# Nanobody mutations at a helix and strand of a DjlA domain protein

An aspartate projects from a helix beside a hydrophobic patch on the target, a bacterial co-chaperone DjlA N-terminal domain-containing protein. Every binding verdict here, like every structure, is computed rather than measured.

Target sequence: MIGWLEALKNRLEQERVVRLVANDAALTAELLLLFRVILADGEVEERELEAFRRVCRESFGIEPDAMDGVYRYLQDFAYETSASQATSVFADLPIERRQTLLDHMIEIAGADRDIDPREEKFVKRVADMLDFEIKSNEAG

Starting nanobody: EVQLVESGGGQVETGGSLRLSCQASGSILILDKMAWFRQRPGKEREFVATIFIKNGITTYGSSVKGRFTISRDNAKSTVYLQMNSLKPEDTAVYYCYAKRGLSESWGQGTQVTVSS

Predicted complex (target, then binder):
């Protein structure tokens, strides 16, 4: 197998996927918010990255070989867009779409079973902005 | 794959309380989440509450926040919905839901009727 041919195919797929994401404001906003969950405590944990990749594949059809392009796109976009701006994109969307965003955030934040307080605080802030109630299992 | 059986529905006065139960056919610890949905007369099915099994976090729709609580008993493979301060608009068929990966399961539904 010619390694450079595989690398070219992966690069072309990354570019295609990034274009699809960039042309979909709600998808871009959702991916940014999910990525910020991973970054909320200043450390990137592998279980959270695995959960993020799983959500991308299962919910958005983004295969693992495209994820490096997605990470680069989101890092660039994160310097320009606040979490409040990204959340506001969801204000006009159906309630199911907003609830799906929240579910994805919780799946990623809970990937290592214990939720970091900073992750929980971020997820709760987004939930409040979208008019959902969220409770930890002890605070009930 | 997972079978879900709801119980606890019935008729109650405005301001009253009910507790719904949803028993799963096997351990709920293998599930990603369990949830309650409801379908009000003439309306589409709507989200009520979710519990994420791995981390215990619960979420609630805006129409029920502050009034409903979802909880679980792992030993009994059961999820509950405690419904307080019930209103006539809470009248609906309530459905239990479970998800494991791409697999989804729904219960048969239980009727809750809140009289004025």

That aspartate, Asp103, forms a salt bridge with binder Lys33. The binder's CDR2 loop covers target Leu102, Ile106, Ile115 and Ile134, while binder Thr58 and Tyr60 pair with the backbone of a target strand at Lys135 and Glu133.

Numbering is sequential along each chain. All mutations are in the binder, and each mutant is compared with the template, the best design so far.

## Ile30 to Val, Ser103 to Arg

Predicted binding is essentially unchanged, and the template stays. Neither position 30 in CDR1 nor position 103 in CDR3 touches the target consistently, before or after mutation.

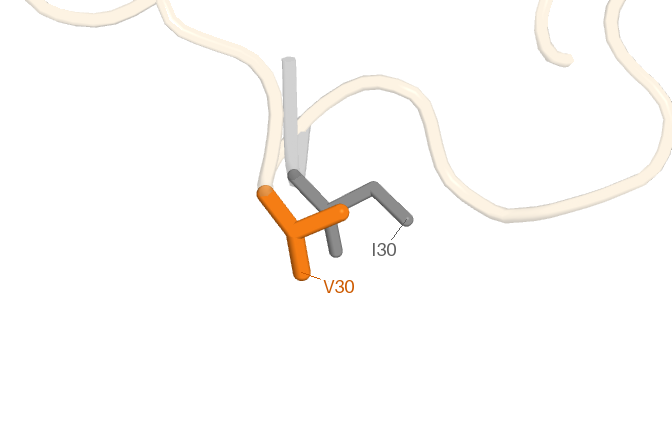
Ile30 to Val, with no target residue nearby; close-ups show old side chains gray, new ones orange and target residues blue. Only one of the repeated predictions is pictured each time, with dashes for its possible hydrogen bonds; some don't hold up in repeat predictions, and the text doesn't count them.

## Phe52 to Ile, Thr58 to Val

The calculation strongly disfavors this CDR2 pair and finds no reliable pose. Phe52 lies against target Asp103 and Ile106, which isoleucine may cover less well. Valine could keep Thr58's backbone pairing with target Lys135 but lacks its hydroxyl.

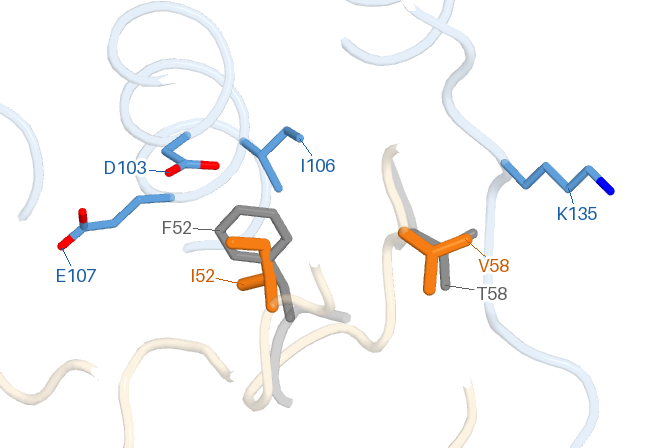
Phe52 to Ile and Thr58 to Val, with target Asp103, Ile106 and Lys135.

## Phe52 to Ile, Gly56 to Ala

Predicted binding is much weaker, and placement is uncertain. Gly56 in CDR2 only grazes target Lys135 to Asn137. A second setback with Ile52 suggests that the aromatic ring matters, though neither mutant isolates it.

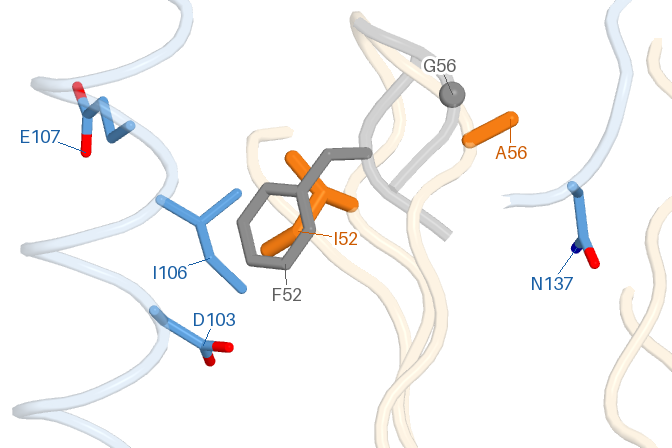
Phe52 to Ile and Gly56 to Ala, with target Asp103, Ile106 and Asn137.

## Lys33 to Arg, Gly56 to Leu, Leu102 to Val

The predicted effect is strongly negative, leaving no dependable pose. Arginine keeps the charge facing target Asp103 but changes its geometry, and leucine may strain the loop at position 56. Valine shortens the CDR3 side chain that meets target Glu58.

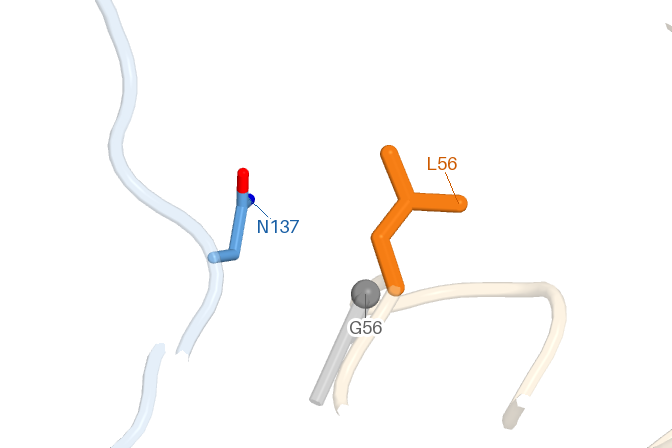
Gly56 to Leu beside target Asn137.

## Ile30 to Ser, Asn55 to Phe, Lys99 to Glu

These mutations are predicted to diminish binding sharply. Of the original residues, only Asn55 in CDR2 brushes the target, around Gly110 and Arg113. Phenylalanine might crowd that spot, but without a credible pose the cause stays open.

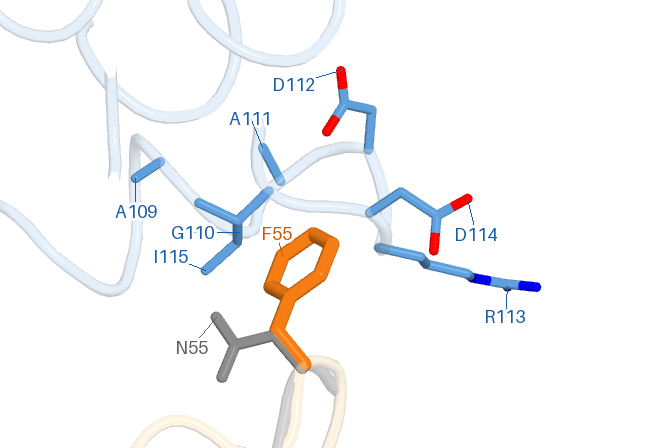
Asn55 to Phe overlaid on the template pose, near target Gly110, Arg113 and Ile115.

## Phe52 to Trp, Thr59 to Arg

This pair is heavily disfavored by the calculation, with no settled pose. Tryptophan enlarges the ring facing the helix. Thr59 in CDR2 rests on target Leu102 and Ile134, where burying arginine's charge is probably costly.

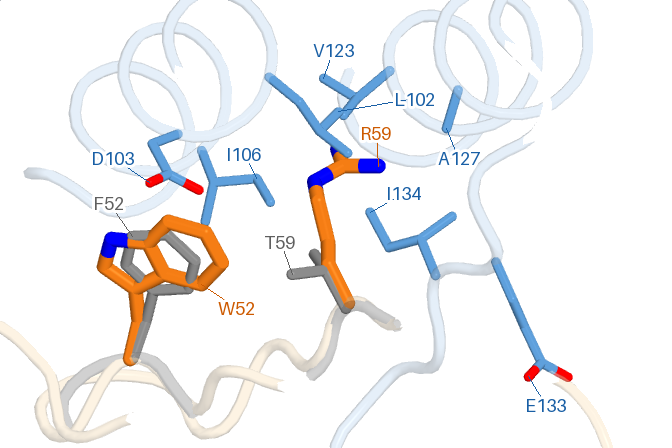
Phe52 to Trp and Thr59 to Arg overlaid on the template pose, with target Leu102, Asp103 and Ile134.

## Phe52 to Trp, Thr58 to Ser, Thr59 to Tyr

Together these are predicted to boost binding greatly, and all three enter the template. Tyr59 keeps threonine's contacts and extends to target Ile106, Phe132 and Asp103, hydrogen bonding to the aspartate. A ring tipped with a hydroxyl seems well suited to this hydrophobic patch and its polar rim.

Trp52 also hydrogen bonds to target Asp103 and reaches Glu107, while Ser58 preserves the strand pairing, so the credit cannot be divided. The gain comes despite losing binder Lys65's salt bridge to target Asp131 and binder Leu102's contact with target Glu58.

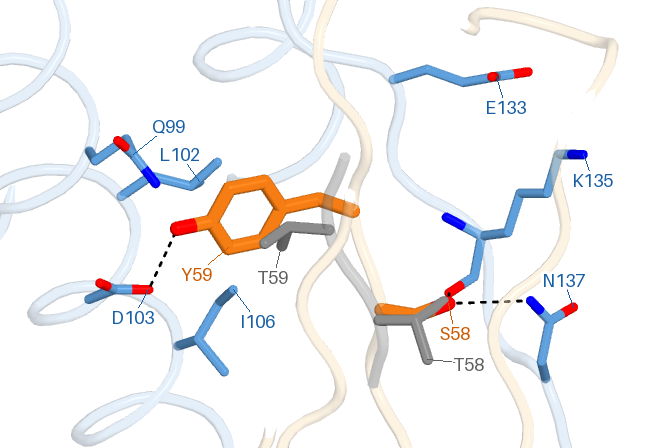
Thr59 to Tyr and Thr58 to Ser, with target Leu102, Asp103, Ile106 and Lys135.

## Lys33 to Tyr, Gly56 to Ala, Tyr59 to Val

Predicted binding is far weaker than the new template's. Target Asp103 loses both its salt bridge from Lys33 and its hydrogen bond from Tyr59. Val59 reaches only target Phe132 and Ile134, and Ala56 remains peripheral.

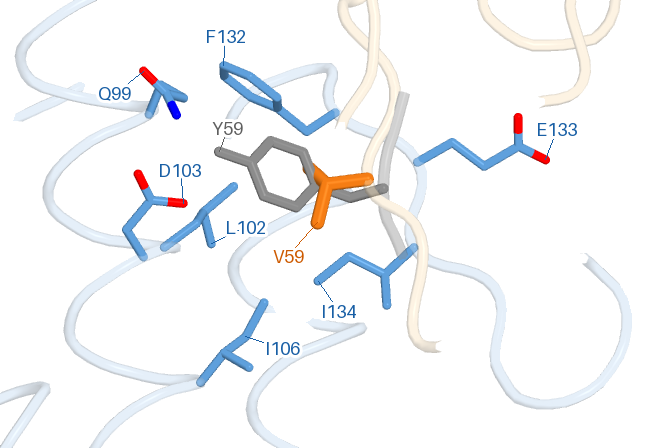
Tyr59 to Val, with target Asp103, Phe132 and Ile134.

## Lys54 to Arg, Asn55 to Arg, Tyr59 to Phe

The calculation disfavors this mutant by a wide margin. Phe59 retains the packing but cannot hydrogen bond to target Asp103, and Arg54 loses a faint contact with target Arg113.

Meanwhile Arg55 bonds to the target helix backbone, Gly56 pairs with target Asn137, and Lys65 regains its salt bridge. The missing hydroxyl may outweigh these gains, although the arginines could carry their own cost.

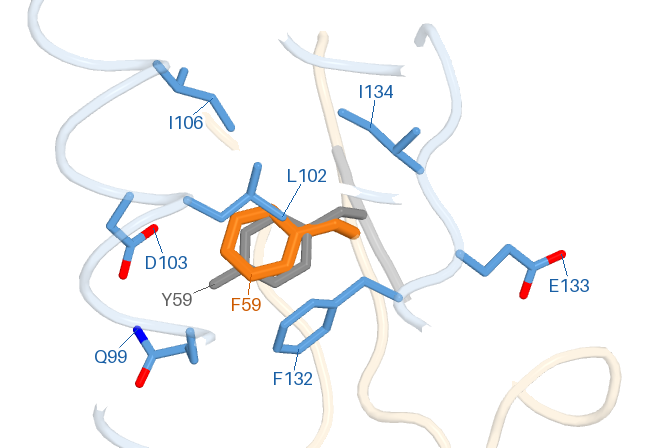
Tyr59 to Phe, with target Gln99, Asp103 and Phe132.

## Ile57 to Asp, Tyr59 to Gly

A large negative effect is predicted, and no trustworthy pose emerges. Aspartate puts a charge where Ile57 in CDR2 meets target Ile106, Ile115 and Ile134, while glycine removes the neighboring ring. Both plausibly undermine the hydrophobic center.

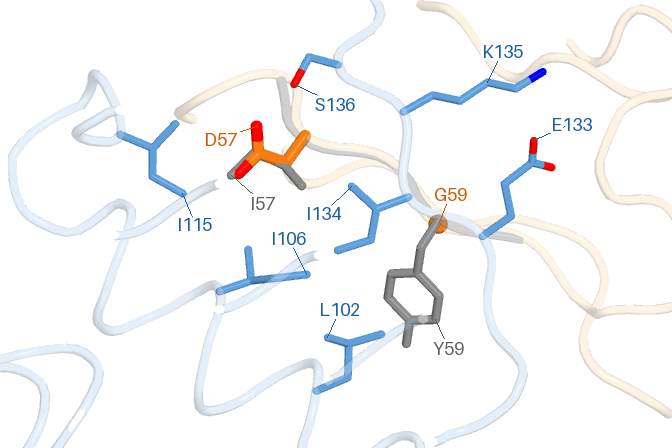
Ile57 to Asp and Tyr59 to Gly overlaid on the template pose, with target Ile106, Ile115 and Ile134.

## Asn55 to Glu, Tyr59 to Val

Binding is predicted to be much weaker. Val59 again touches only the strand, while Trp52 loses target Glu107 and Ile57 loses target Ile106, suggesting a looser hold on the helix. New contacts from Glu55 to target Ile115 and Gly56 to target Asn137 do not compensate.

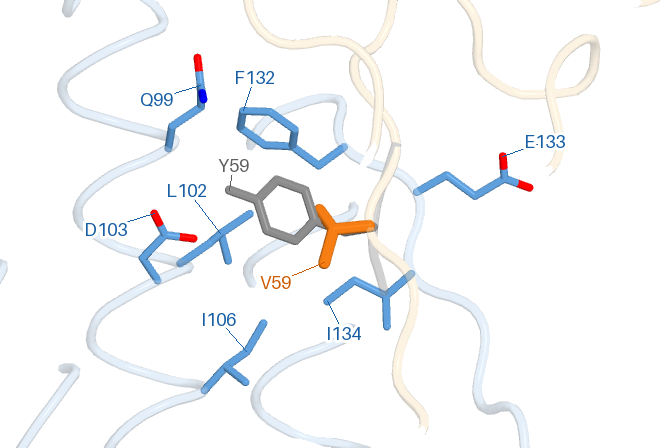
Tyr59 to Val, with target Ile106, Phe132 and Ile134.

## Ile57 to Phe, Tyr59 to His

This combination is predicted to diminish binding greatly and cannot be placed reliably. Phenylalanine may be too bulky among the target's isoleucines, and histidine is shorter and more polar than the tyrosine spanning the patch.

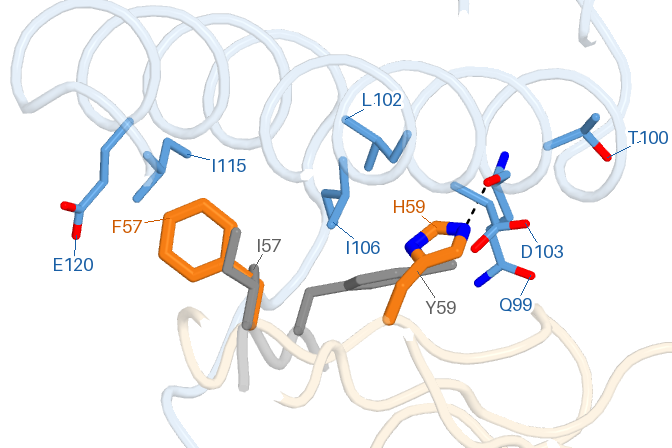
Ile57 to Phe and Tyr59 to His, with target Asp103, Ile106 and Ile115.

## Ile51 to Leu, Tyr59 to Trp

The predicted effect is sharply negative, with the pose unresolved. Ile51 has no stable target contact, so suspicion falls on tryptophan's bulk and missing hydroxyl, although Leu51 could disturb CDR2 from within.

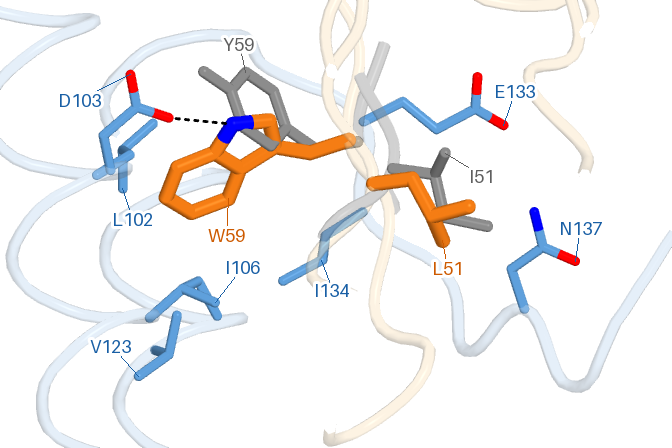
Ile51 to Leu and Tyr59 to Trp, with target Leu102, Asp103 and Ile134.

## Trp52 to Phe, Ile57 to Met

Predicted binding is stronger, and both mutations are carried forward. Phe52 gives up the hydrogen bond to target Asp103 and the contact with Glu107, so these appear dispensable.

Met57 touches the same three target isoleucines as Ile57, perhaps fitting them better with its flexible, unbranched chain. Binder Asn55 gains a hydrogen bond to the backbone of target Ile106, and the backbone of binder Phe68 gains one to target Lys135.

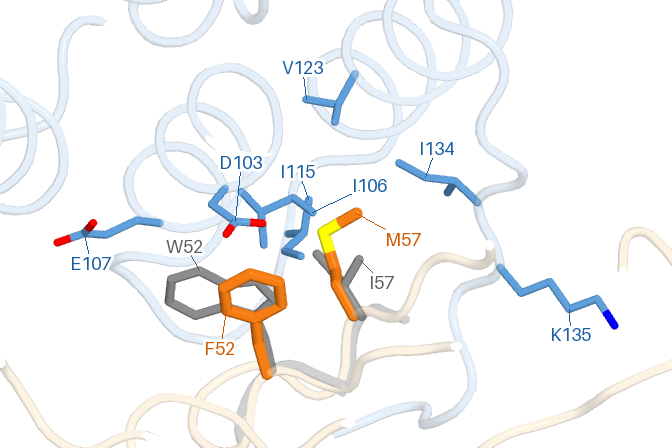
Trp52 to Phe and Ile57 to Met, with target Asp103, Ile106, Ile115 and Ile134.

## Met57 to Ile, Tyr59 to Thr

These reversions are strongly disfavored by the calculation. Tyr59 in the template hydrogen bonds to target Gln99 and Asp103, whereas Thr59 merely touches target Ile134. Ile57 loses contact with that isoleucine, and the new bonds from Asn55 and Phe68 disappear.

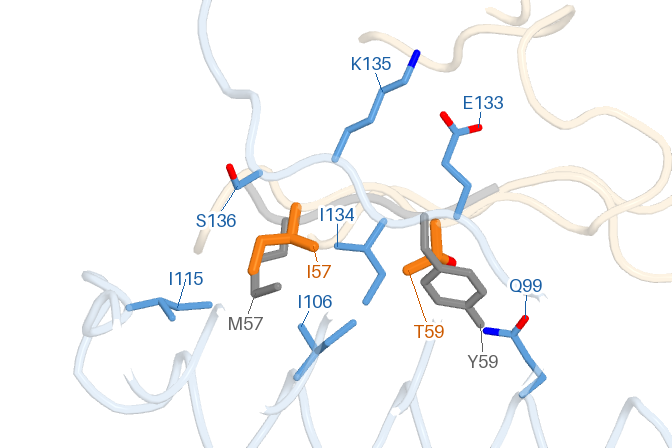
Met57 to Ile and Tyr59 to Thr, with target Gln99, Ile106 and Ile134.

## Gly56 to Val, Ser58 to Tyr, Tyr59 to Glu

Much weaker binding is predicted, without a convincing pose. Glutamate replaces the ring with a charge that target Asp103 may repel. Gly56 and Ser58 have little or no target contact in this template, but larger residues might distort the loop.

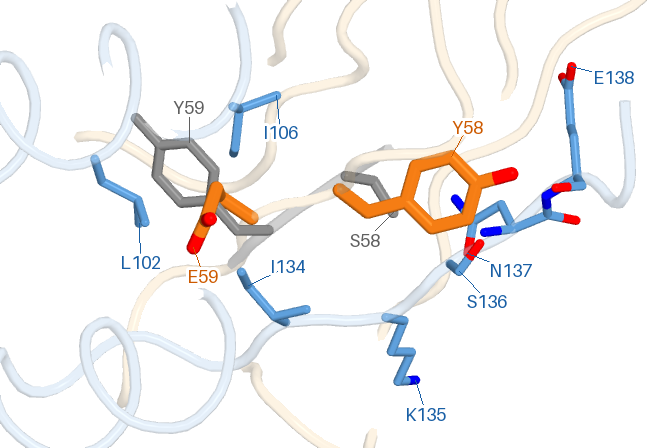
Ser58 to Tyr and Tyr59 to Glu overlaid on the template pose, with target Leu102, Ile134 and Lys135.

## Asn55 to Thr, Met57 to Leu, Tyr59 to Gln

The predicted effect is large and negative, and the binder moves elsewhere. Thr55 now meets target Leu27 and Phe60, Leu57 meets target Leu20 and Gly61, and Gln59 hydrogen bonds to target Glu63. The move probably reflects a lost fit at the original site.

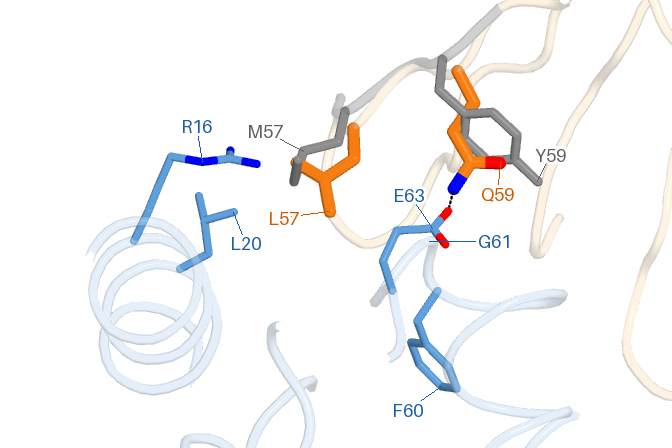
Met57 to Leu and Tyr59 to Gln, with the template overlaid on the new pose near target Leu20, Gly61 and Glu63.

## Lys33 to Tyr, Lys54 to His, Tyr59 to Phe

This set is predicted to diminish binding severely, and no firm pose results. Lys54 only skims target Arg113, so the likelier cause is removing both the charge and the hydroxyl that engage target Asp103.

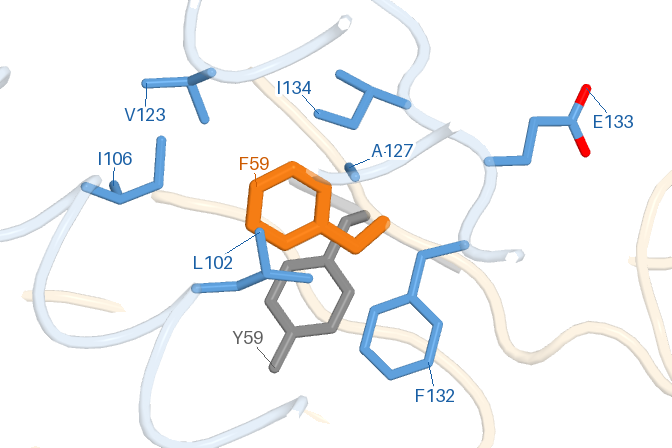
Tyr59 to Phe, with target Leu102, Ile106 and Phe132.

## What the target wants from a binder

The best design carries Ile57 to Met, Thr58 to Ser and Thr59 to Tyr, and its predicted binding is far stronger than the starting nanobody's, with a confidently modelled interface.

Final sequence: EVQLVESGGGQVETGGSLRLSCQASGSILILDKMAWFRQRPGKEREFVATIFIKNGMSYYGSSVKGRFTISRDNAKSTVYLQMNSLKPEDTAVYYCYAKRGLSESWGQGTQVTVSS

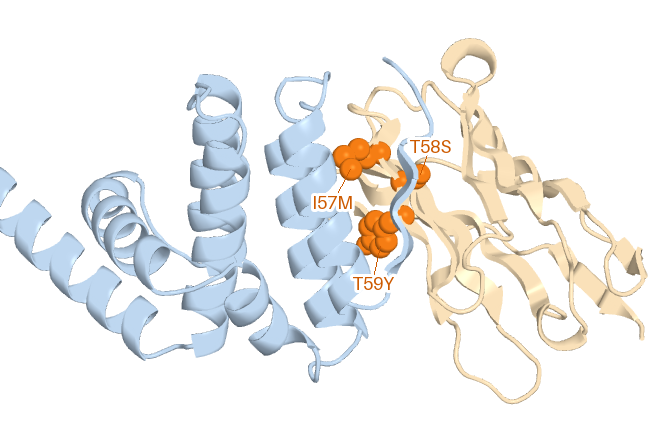
The final complex, target pale blue and binder pale orange, with side chains changed from the start as orange spheres.

The predictions favor a binder that covers the hydrophobic patch while giving target Asp103 polar partners. Tyr59 does both, supported by a positive Lys33, an aromatic residue at 52 and a flexible hydrophobic one at 57. Asn55 bonds to the helix backbone, and Gly56 and Ser58 keep the loop compact. In the framework, Phe47 covers target Gln99 and Phe132, while the backbones of Tyr60, Gly66 and Phe68 hold the target strand.

The predictions argue against replacing Tyr59, placing charge at 57 or 59, removing the ring at 52, or altering Lys33 or Gly56. These mutations always came with others, so each warning is an inference, best supported at position 59.